Mutations in an antibody Fv directed at a DUF4252 domain-containing protein

The target is a DUF4252 domain-containing protein from Flavobacteriaceae.

Target sequence: MKLLTKISVTMMLIAGMISCDSGTSLQEYYVQSQERSDFLSLDIPASILKIEEVELSPEQREAYESVHKLNILAYKTNPDNTVDFEAEKSKVYDILSGTDYQELMRINANGNSGVVKYIGSDDAVDEVIIFGSNDTLGFALVRVLGDDMKPANMMKLMEVVQKGNINGEGLGQLKNFFDKN

Starting heavy (HC) and light (LC) variable domains, each numbered sequentially: VH: EVQLQESGPSLVKPSQTLSLTCSVTGDSVTRRLQSWIRKFPGNKLEYMGYINPTGDTKYHPSLKSRISITRDTSKNQYYLQLNSVTTEDTATYYCASGVGLVWGAGTTVTVSS VL: DIVLTQSPATLSVTPGDSVSLSCRASQSVYDDLHWYQQKSHESPRLLIKYGSRRDSGIPSRFSGSGSGTDFTLSINSVETEDFGMYFCQQLRSNPLTFGGGTKLEIK

Predicted complex (target, then binder):
Amino acid sequence: MKLLTKISVTMMLIAGMISCDSGTSLQEYYVQSQERSDFLSLDIPASILKIEEVELSPEQREAYESVHKLNILAYKTNPDNTVDFEAEKSKVYDILSGTDYQELMRINANGNSGVVKYIGSDDAVDEVIIFGSNDTLGFALVRVLGDDMKPANMMKLMEVVQKGNINGEGLGQLKNFFDKN
Amino acid sequence: EVQLQESGPSLVKPSQTLSLTCSVTGDSVTRRLQSWIRKFPGNKLEYMGYINPTGDTKYHPSLKSRISITRDTSKNQYYLQLNSVTTEDTATYYCASGVGLVWGAGTTVTVSS
Amino acid sequence: DIVLTQSPATLSVTPGDSVSLSCRASQSVYDDLHWYQQKSHESPRLLIKYGSRRDSGIPSRFSGSGSGTDFTLSINSVETEDFGMYFCQQLRSNPLTFGGGTKLEIK
Repeated sequence: MKLLTKISVTMMLIAGMISCDSGTSLQEYYVQSQERSDFLSLDIPASILKIEEVELSPEQREAYESVHKLNILAYKTNPDNTVDFEAEKSKVYDILSGTDYQELMRINANGNSGVVKYIGSDDAVDEVIIFGSNDTLGFALVRVLGDDMKPANMMKLMEVVQKGNINGEGLGQLKNFFDKN
Repeated sequence: EVQLQESGPSLVKPSQTLSLTCSVTGDSVTRRLQSWIRKFPGNKLEYMGYINPTGDTKYHPSLKSRISITRDTSKNQYYLQLNSVTTEDTATYYCASGVGLVWGAGTTVTVSS
Repeated sequence: DIVLTQSPATLSVTPGDSVSLSCRASQSVYDDLHWYQQKSHESPRLLIKYGSRRDSGIPSRFSGSGSGTDFTLSINSVETEDFGMYFCQQLRSNPLTFGGGTKLEIK
């Protein structure tokens, strides 16, 4: 009786500690943010994306064909919203610092910061996450969704995307969102 | 590890200009916005303003006519200038990285004749 | 300006007690609220970011909750080093503002 009561109280305390800080998931962050007029939210089917003027290697072709869609969330910064811009950047970095995310690469050059991460195993990636920011323009959070994505092949495809002219109907809206003339 | 340290006078006469320096170590002064915050006698905190990574500033409206925040990236420092001070500007002045992520030690400034 | 009202102004407790400190905003700040601790003769220290996110190195006995207009800082099993002032700060709207503080003192 007393031992079972002790065990029950201990289990309730442990359960409370386990559930006390789940944090906001990336999906929850995306859903909450897209309701705000400060953000641009785009869902772009991969079928309308084109990698122009480049022959893809077999690994790059496999990676390209494994992508089904992009969920894009963009935030534009200006002199009046710097506090909010830094807050939203911090929230995304805090989410992406979680143990579920494995880092593929980082970019820090010419006022641009970026990270590419994935969720899933080395053999079966569930999502690839591209987060990039620029202190003059803002940030973009891109969730790459697909089937049988492989981290090594995605790295090879990113080499082409970084250099290449990738086009698609939804990308014009993203460009216009950041573009001021 | 980011560290901030304020420097400047501890006594300023009314109608003069208060000038403070914040020295930043462990990170670039341009990595994020940099703030000035003051604490009045009686434990009231006031956010005075910031300078952001691109050099743009935002000031508390009550201070806008007399405050200037500037920086020198080559020295990794940023500055507060508060013109035409009165005894009501007596406070402990803090520099802070971000809106309060890391704080300096604070410097107490008394405005009196 | 967004006014932050902290209550109680003073909270007297014995080490080991669990406590909750309140910060109420005059309008929604969403989750854009920080909590700070300031001990006598020290600078403020960030405890909780954006309503609920514990800053690096902050003990797990500190937690934040709430959104919109009503926020709570909870301290489970207060320790002797926890006594001092606690401030909330909203980051949603310029001018950025602080609450008046809650003094946590030994009973």

All structures and outcomes described here are computational predictions, and none has been measured.

(1) HC p.Asn52Asp + p.Thr54Ile gives a predicted binder far weaker than the baseline, initially the starting design. Both positions lie in CDR-H2, where Asn52 hydrogen bonds to and rests against target Thr82, while Thr54 meets target Asp135. The candidate cannot be placed reliably on the target. Aspartate adds a charge and isoleucine removes a hydroxyl, but their effects cannot be separated here.

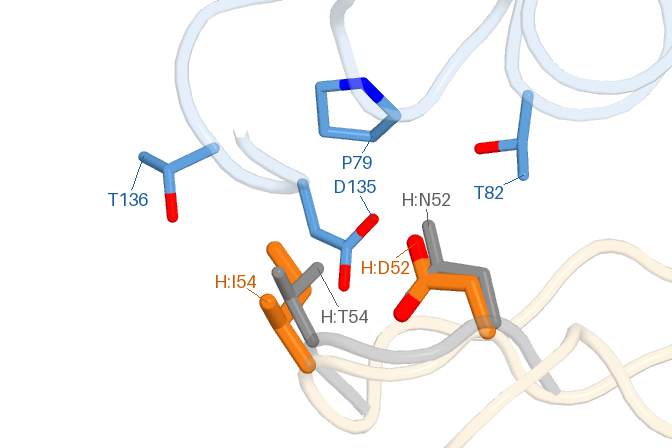
HC p.Asn52Asp + p.Thr54Ile on the baseline pose near target Pro79, Thr82, Asp135 and Thr136, with old side chains gray, new ones orange and target residues blue. Here and below, any dashes link polar atoms that lie close in one sampled model; the text follows the consensus of the predictions, so the two can differ.

(2) With HC p.Thr54Ile alone, the Fv is expected to associate far less readily than the baseline. No dependable binding mode replaces the one in which Thr54 touches target Asp135. Isoleucine keeps the branching of threonine but is larger and wholly nonpolar, which probably suits a loop bearing an aspartate poorly.

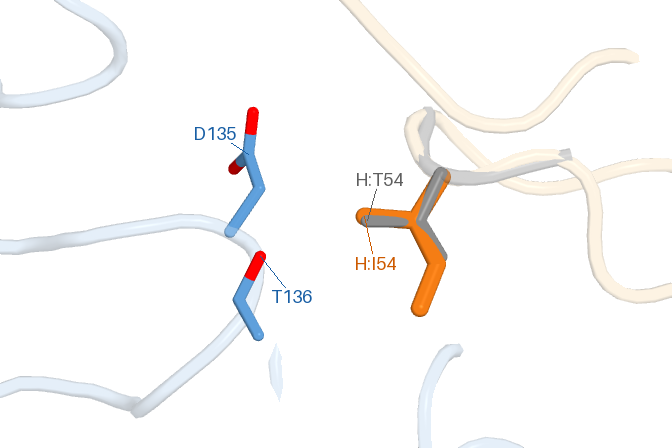
HC p.Thr54Ile on the baseline pose, beside target Asp135 and Thr136.

(3) For HC p.Asn52Asp + p.Gly98Asn, computed affinity declines sharply. In the baseline, HC Asn52 engages target Thr82, and Gly98 of CDR-H3 only grazes target Glu86. The candidate's position on the target is uncertain. Aspartate cannot donate a hydrogen bond as an amide can, and asparagine may crowd the space left by glycine. Either could be responsible.

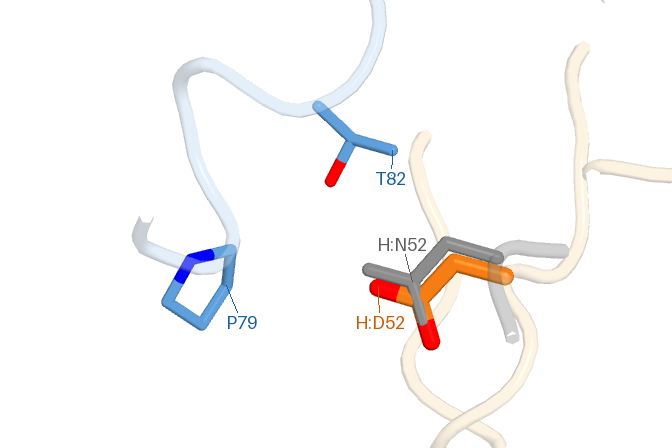
HC p.Asn52Asp on the baseline pose, with target Pro79 and Thr82.

(4) Introducing HC p.Gly98Asn + LC p.Leu96Val impairs predicted binding. One mutation adds bulk near target Glu86, and the other shortens a CDR-L3 side chain that lies against target Val83. With no trustworthy model of the complex, the new contacts are unknown, and this comparison cannot assign the loss to either.

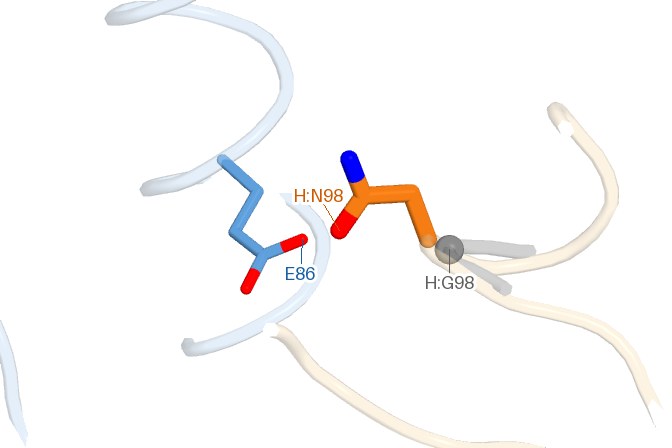
HC p.Gly98Asn on the baseline pose, next to target Glu86.

(5) The LC p.Asp32Ile + p.Tyr50Pro candidate is predicted to bind far worse. Asp32 of CDR-L1 forms a salt bridge with target Lys91, although it also lies near the like charges of target Asp84 and Glu88. Tyr50 of CDR-L2 covers Ala87, Ser90 and Lys91 on the same target helix. The candidate finds no settled orientation, plausibly because it gives up both the charge pairing and the aromatic surface, and proline may also distort the loop.

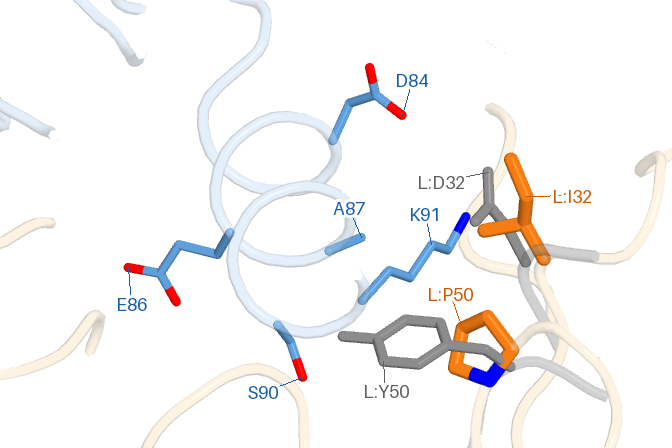
LC p.Asp32Ile + p.Tyr50Pro on the baseline pose, facing target Asp84, Glu86, Ala87, Ser90 and Lys91.

(6) LC p.Leu96Val yields a greatly improved predicted binder and becomes the baseline. Valine contacts target Val83 just as leucine does, so the contacts do not explain the gain. A shorter hydrophobic side chain may let the helix sit more comfortably against CDR-L3. The result also suggests that HC p.Gly98Asn is the harmful member of candidate 4.

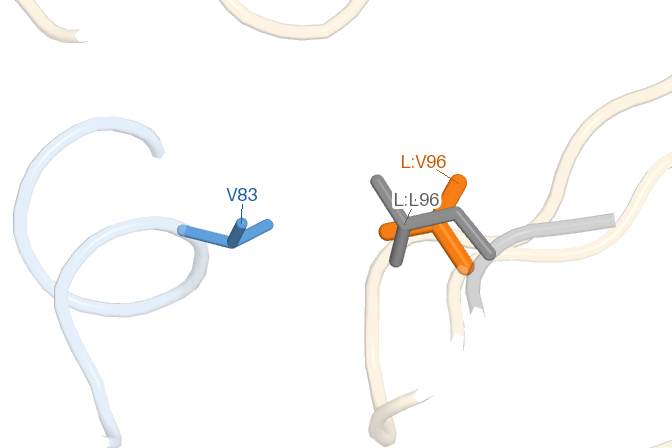
LC p.Leu96Val against target Val83.

(7) Added to this new baseline, HC p.Thr54Ile is expected to make association far less favorable. The threonine again lies against target Asp135, and the isoleucine candidate again lacks a credible placement. The preference for a small polar residue therefore appears to hold with either leucine or valine at LC position 96.

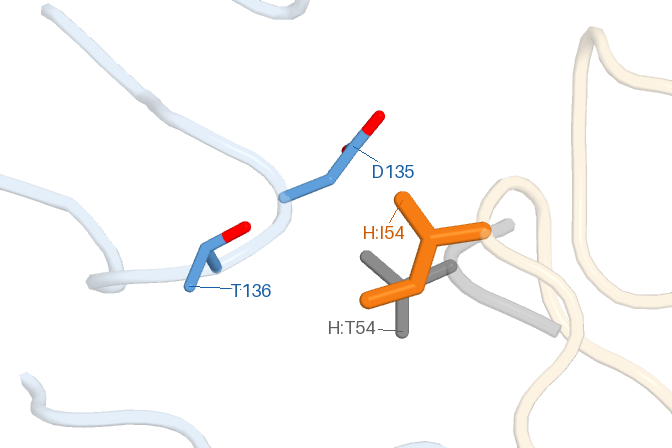
HC p.Thr54Ile on the baseline pose, near target Asp135 and Thr136.

(8) For HC p.Asn52Asp + LC p.Gly51Ala, modelled affinity falls steeply. HC Asn52 hydrogen bonds to target Thr82 in the baseline, whereas LC Gly51 of CDR-L2 has no persistent target contact. The candidate's geometry is unresolved. Aspartate at HC position 52 has now accompanied large losses with different partners, which casts suspicion on a negative charge near this acidic surface, though it is not tested alone.

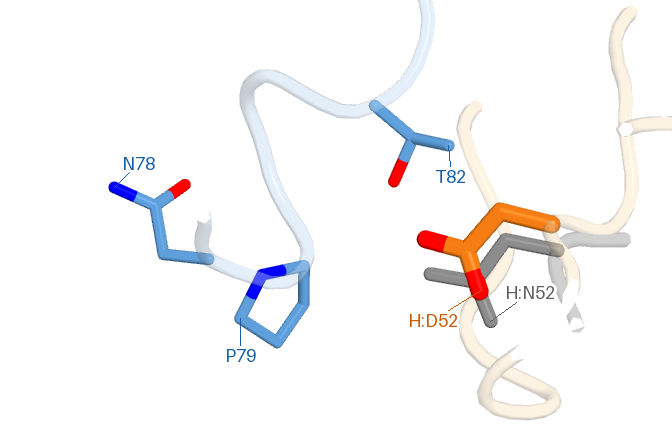
HC p.Asn52Asp on the baseline pose, with target Asn78, Pro79 and Thr82.

(9) Together, HC p.Thr54Ile + LC p.Asp32Leu severely impair predicted binding. They put hydrocarbon in place of the polar partners of target Asp135 and Lys91, and no convincing complex emerges. Since the HC mutation is very damaging by itself, little can be learned about leucine at LC position 32.

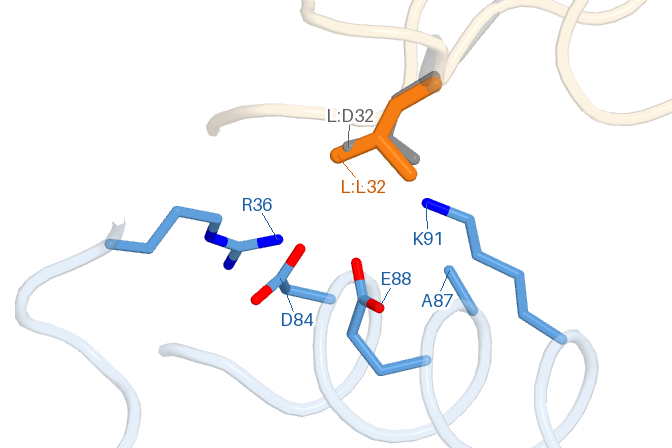
LC p.Asp32Leu on the baseline pose, among target Arg36, Asp84, Ala87, Glu88 and Lys91.

(10) The LC p.Gly51Ala + p.Pro95Asp candidate is predicted to bind better, and both mutations are carried forward. Neither position touches the target consistently before or after, but the interface shifts around them. LC Asn94 gains hydrogen bonds to the backbone of target Pro79 and Thr82, and HC Val99 reaches target Glu86. Meanwhile, HC Tyr50 loses its hydrogen bond to the Pro79 backbone, HC Asn52 loses its hydrogen bond to Thr82, and HC Asp56 leaves Pro79. Removing the proline may free CDR-L3 to present the adjacent Asn94, although neither mutation can be credited individually.

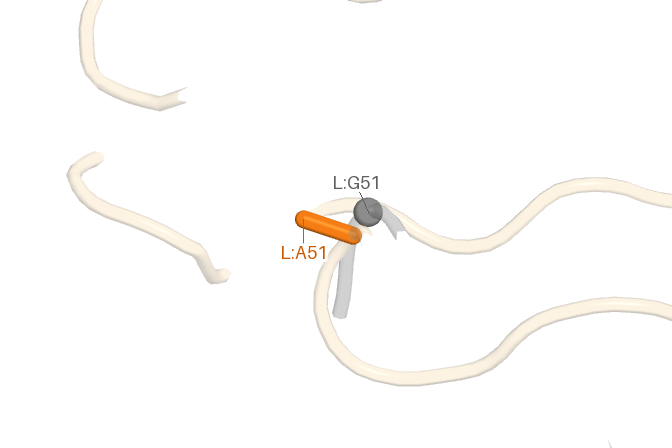
LC p.Gly51Ala, with no target residue close enough to be drawn.

(11) HC p.Gly98Ser gives a roughly equivalent predicted binder and is not retained. Serine turns a glancing contact with target Glu86 into a hydrogen bond, and HC Arg32 also comes to rest against Glu86. HC Asn52 exchanges its packing against target Thr82 for a hydrogen bond. The site seems to have room for serine where it may not for asparagine, but the new bonds bring no evident advantage, perhaps because they only replace bonds to water.

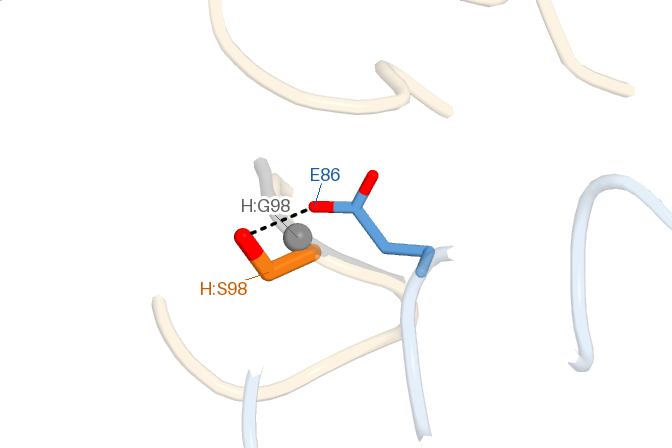
HC p.Gly98Ser beside target Glu86.

(12) With LC p.Tyr50Lys, the Fv is expected to associate far less readily. The baseline tyrosine spreads across target Ala87, Ser90 and Lys91, and hydrogen bonds to Ser90 and the Ala87 backbone. The lysine candidate has no well-defined binding mode. Losing the broad ring is a likely cause, as it may be with proline in candidate 5, and a positive charge beside target Lys91 could add to the penalty.

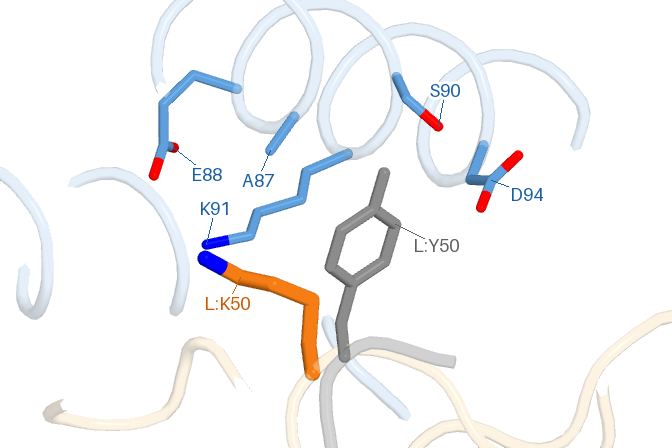
LC p.Tyr50Lys on the baseline pose, facing target Ala87, Glu88, Ser90, Lys91 and Asp94.

(13) For LC p.Ser93Thr, computed affinity shows no clear departure from the baseline, which stays as it is. Serine and threonine at this CDR-L3 position both merely brush target Val83. The added methyl group apparently finds neither a pocket nor an obstacle.

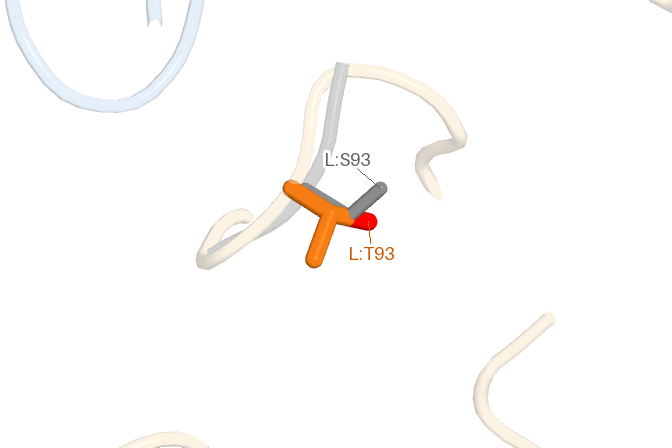
LC p.Ser93Thr, with no target residue near enough to be shown.

(14) Introducing LC p.Tyr30Glu + p.Arg92His weakens predicted binding. Tyr30 of CDR-L1 lies against target Arg36, whereas glutamate makes no lasting contact despite its complementary charge. Arg92 of CDR-L3, though itself near Arg36, forms salt bridges with target Asp38 and Asp84, while the shorter, largely neutral histidine only skims Asp84. Elsewhere, the CDR-H2 contacts lost in candidate 10 return, HC Val99 leaves target Glu86, and LC Asp32 no longer lies close to target Asp84 and Glu88. These changes appear insufficient to offset the lost packing and salt bridges, whose separate contributions are unknown.

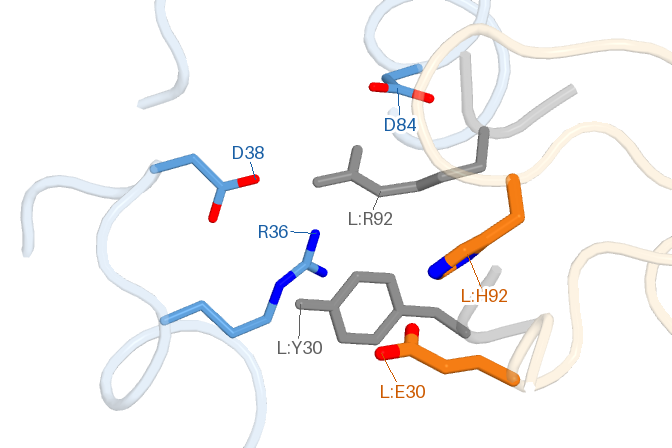
LC p.Tyr30Glu + p.Arg92His near target Arg36, Asp38 and Asp84.

(15) The LC p.Asp31Ile candidate is predicted to bind about as well as the baseline and is not adopted. This CDR-L1 position trades a salt bridge with target Lys91 for nonpolar contact with the same residue. LC Arg53 loses its packing and backbone hydrogen bond with Lys91 and settles against target Asp94. Lysine offers a hydrocarbon stem as well as a charged tip, which may explain why either chemistry serves.

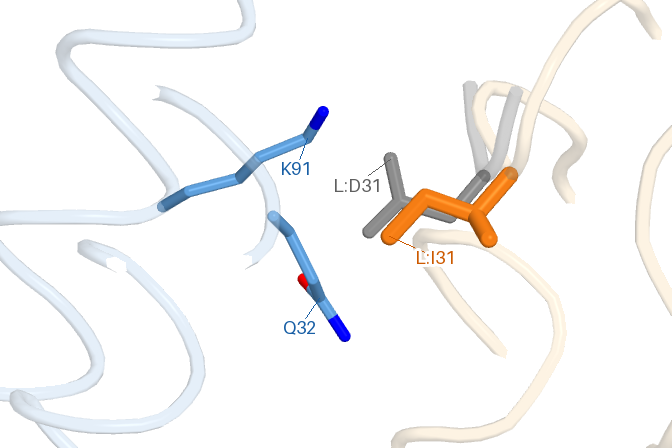
LC p.Asp31Ile with target Gln32 and Lys91.

(16) HC p.Asn52Phe + LC p.Tyr30Ser gives a far weaker predicted binder. In the baseline, HC Asn52 sits against target Thr82 and LC Tyr30 against target Arg36. The candidate cannot be positioned with any certainty. Phenylalanine may be too bulky for the first site and serine too small to reach the second, but neither is tested separately.

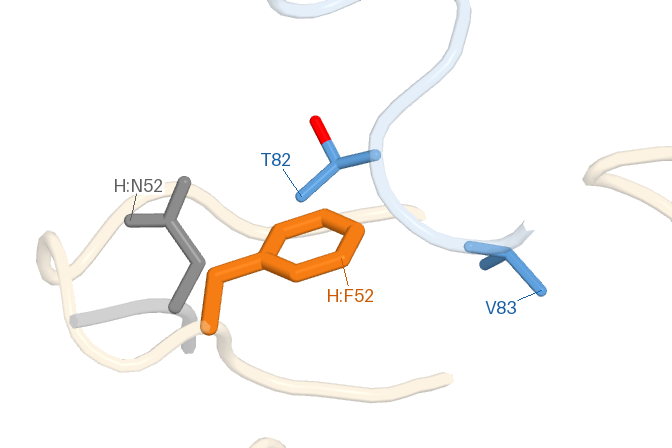
HC p.Asn52Phe on the baseline pose, by target Thr82 and Val83.

The best design overall is candidate 10, which carries LC p.Gly51Ala + p.Pro95Asp + p.Leu96Val with an unchanged HC. It is predicted to bind far better than the starting design, through a confidently modelled interface.

Final sequences: VH: EVQLQESGPSLVKPSQTLSLTCSVTGDSVTRRLQSWIRKFPGNKLEYMGYINPTGDTKYHPSLKSRISITRDTSKNQYYLQLNSVTTEDTATYYCASGVGLVWGAGTTVTVSS VL: DIVLTQSPATLSVTPGDSVSLSCRASQSVYDDLHWYQQKSHESPRLLIKYASRRDSGIPSRFSGSGSGTDFTLSINSVETEDFGMYFCQQLRSNDVTFGGGTKLEIK

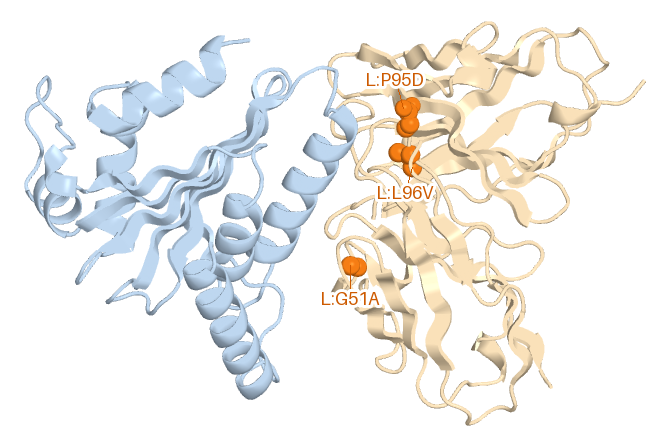
The final complex, with the target pale blue, the binder pale orange and the side chains that differ from the start shown as orange spheres.

The predictions favor a binder centered on the target helix from Thr82 to Ile95. Target Val83 is surrounded by HC Leu33, Tyr50 and Val99 and by LC position 96, where the compact valine is strongly preferred to leucine. Target Ala87, Ser90 and Lys91 call for the ring and hydroxyl of LC Tyr50. The amide of LC Asn94 lies against the target backbone around Pro79 to Val83, an arrangement that arrives with LC Ala51 and Asp95 together. Around this core, the favored design pairs LC Asp32 with target Lys91, LC Lys49 with target Asp94, and LC Arg92 with target Asp38 and Asp84, while LC Tyr30 rests on target Arg36.

On the HC side, the predictions favor small, neutral polar residues: Thr54 by target Asp135 and, less certainly, Asn52 by target Thr82. HC position 98 accepts glycine or serine, LC position 93 serine or threonine, and LC position 31 aspartate or isoleucine. The clearest mutations to avoid are isoleucine at HC position 54 and lysine at LC position 50. Evidence from combined mutations also argues against aspartate or phenylalanine at HC position 52, asparagine at HC position 98, and giving up LC Tyr30 and Arg92 together.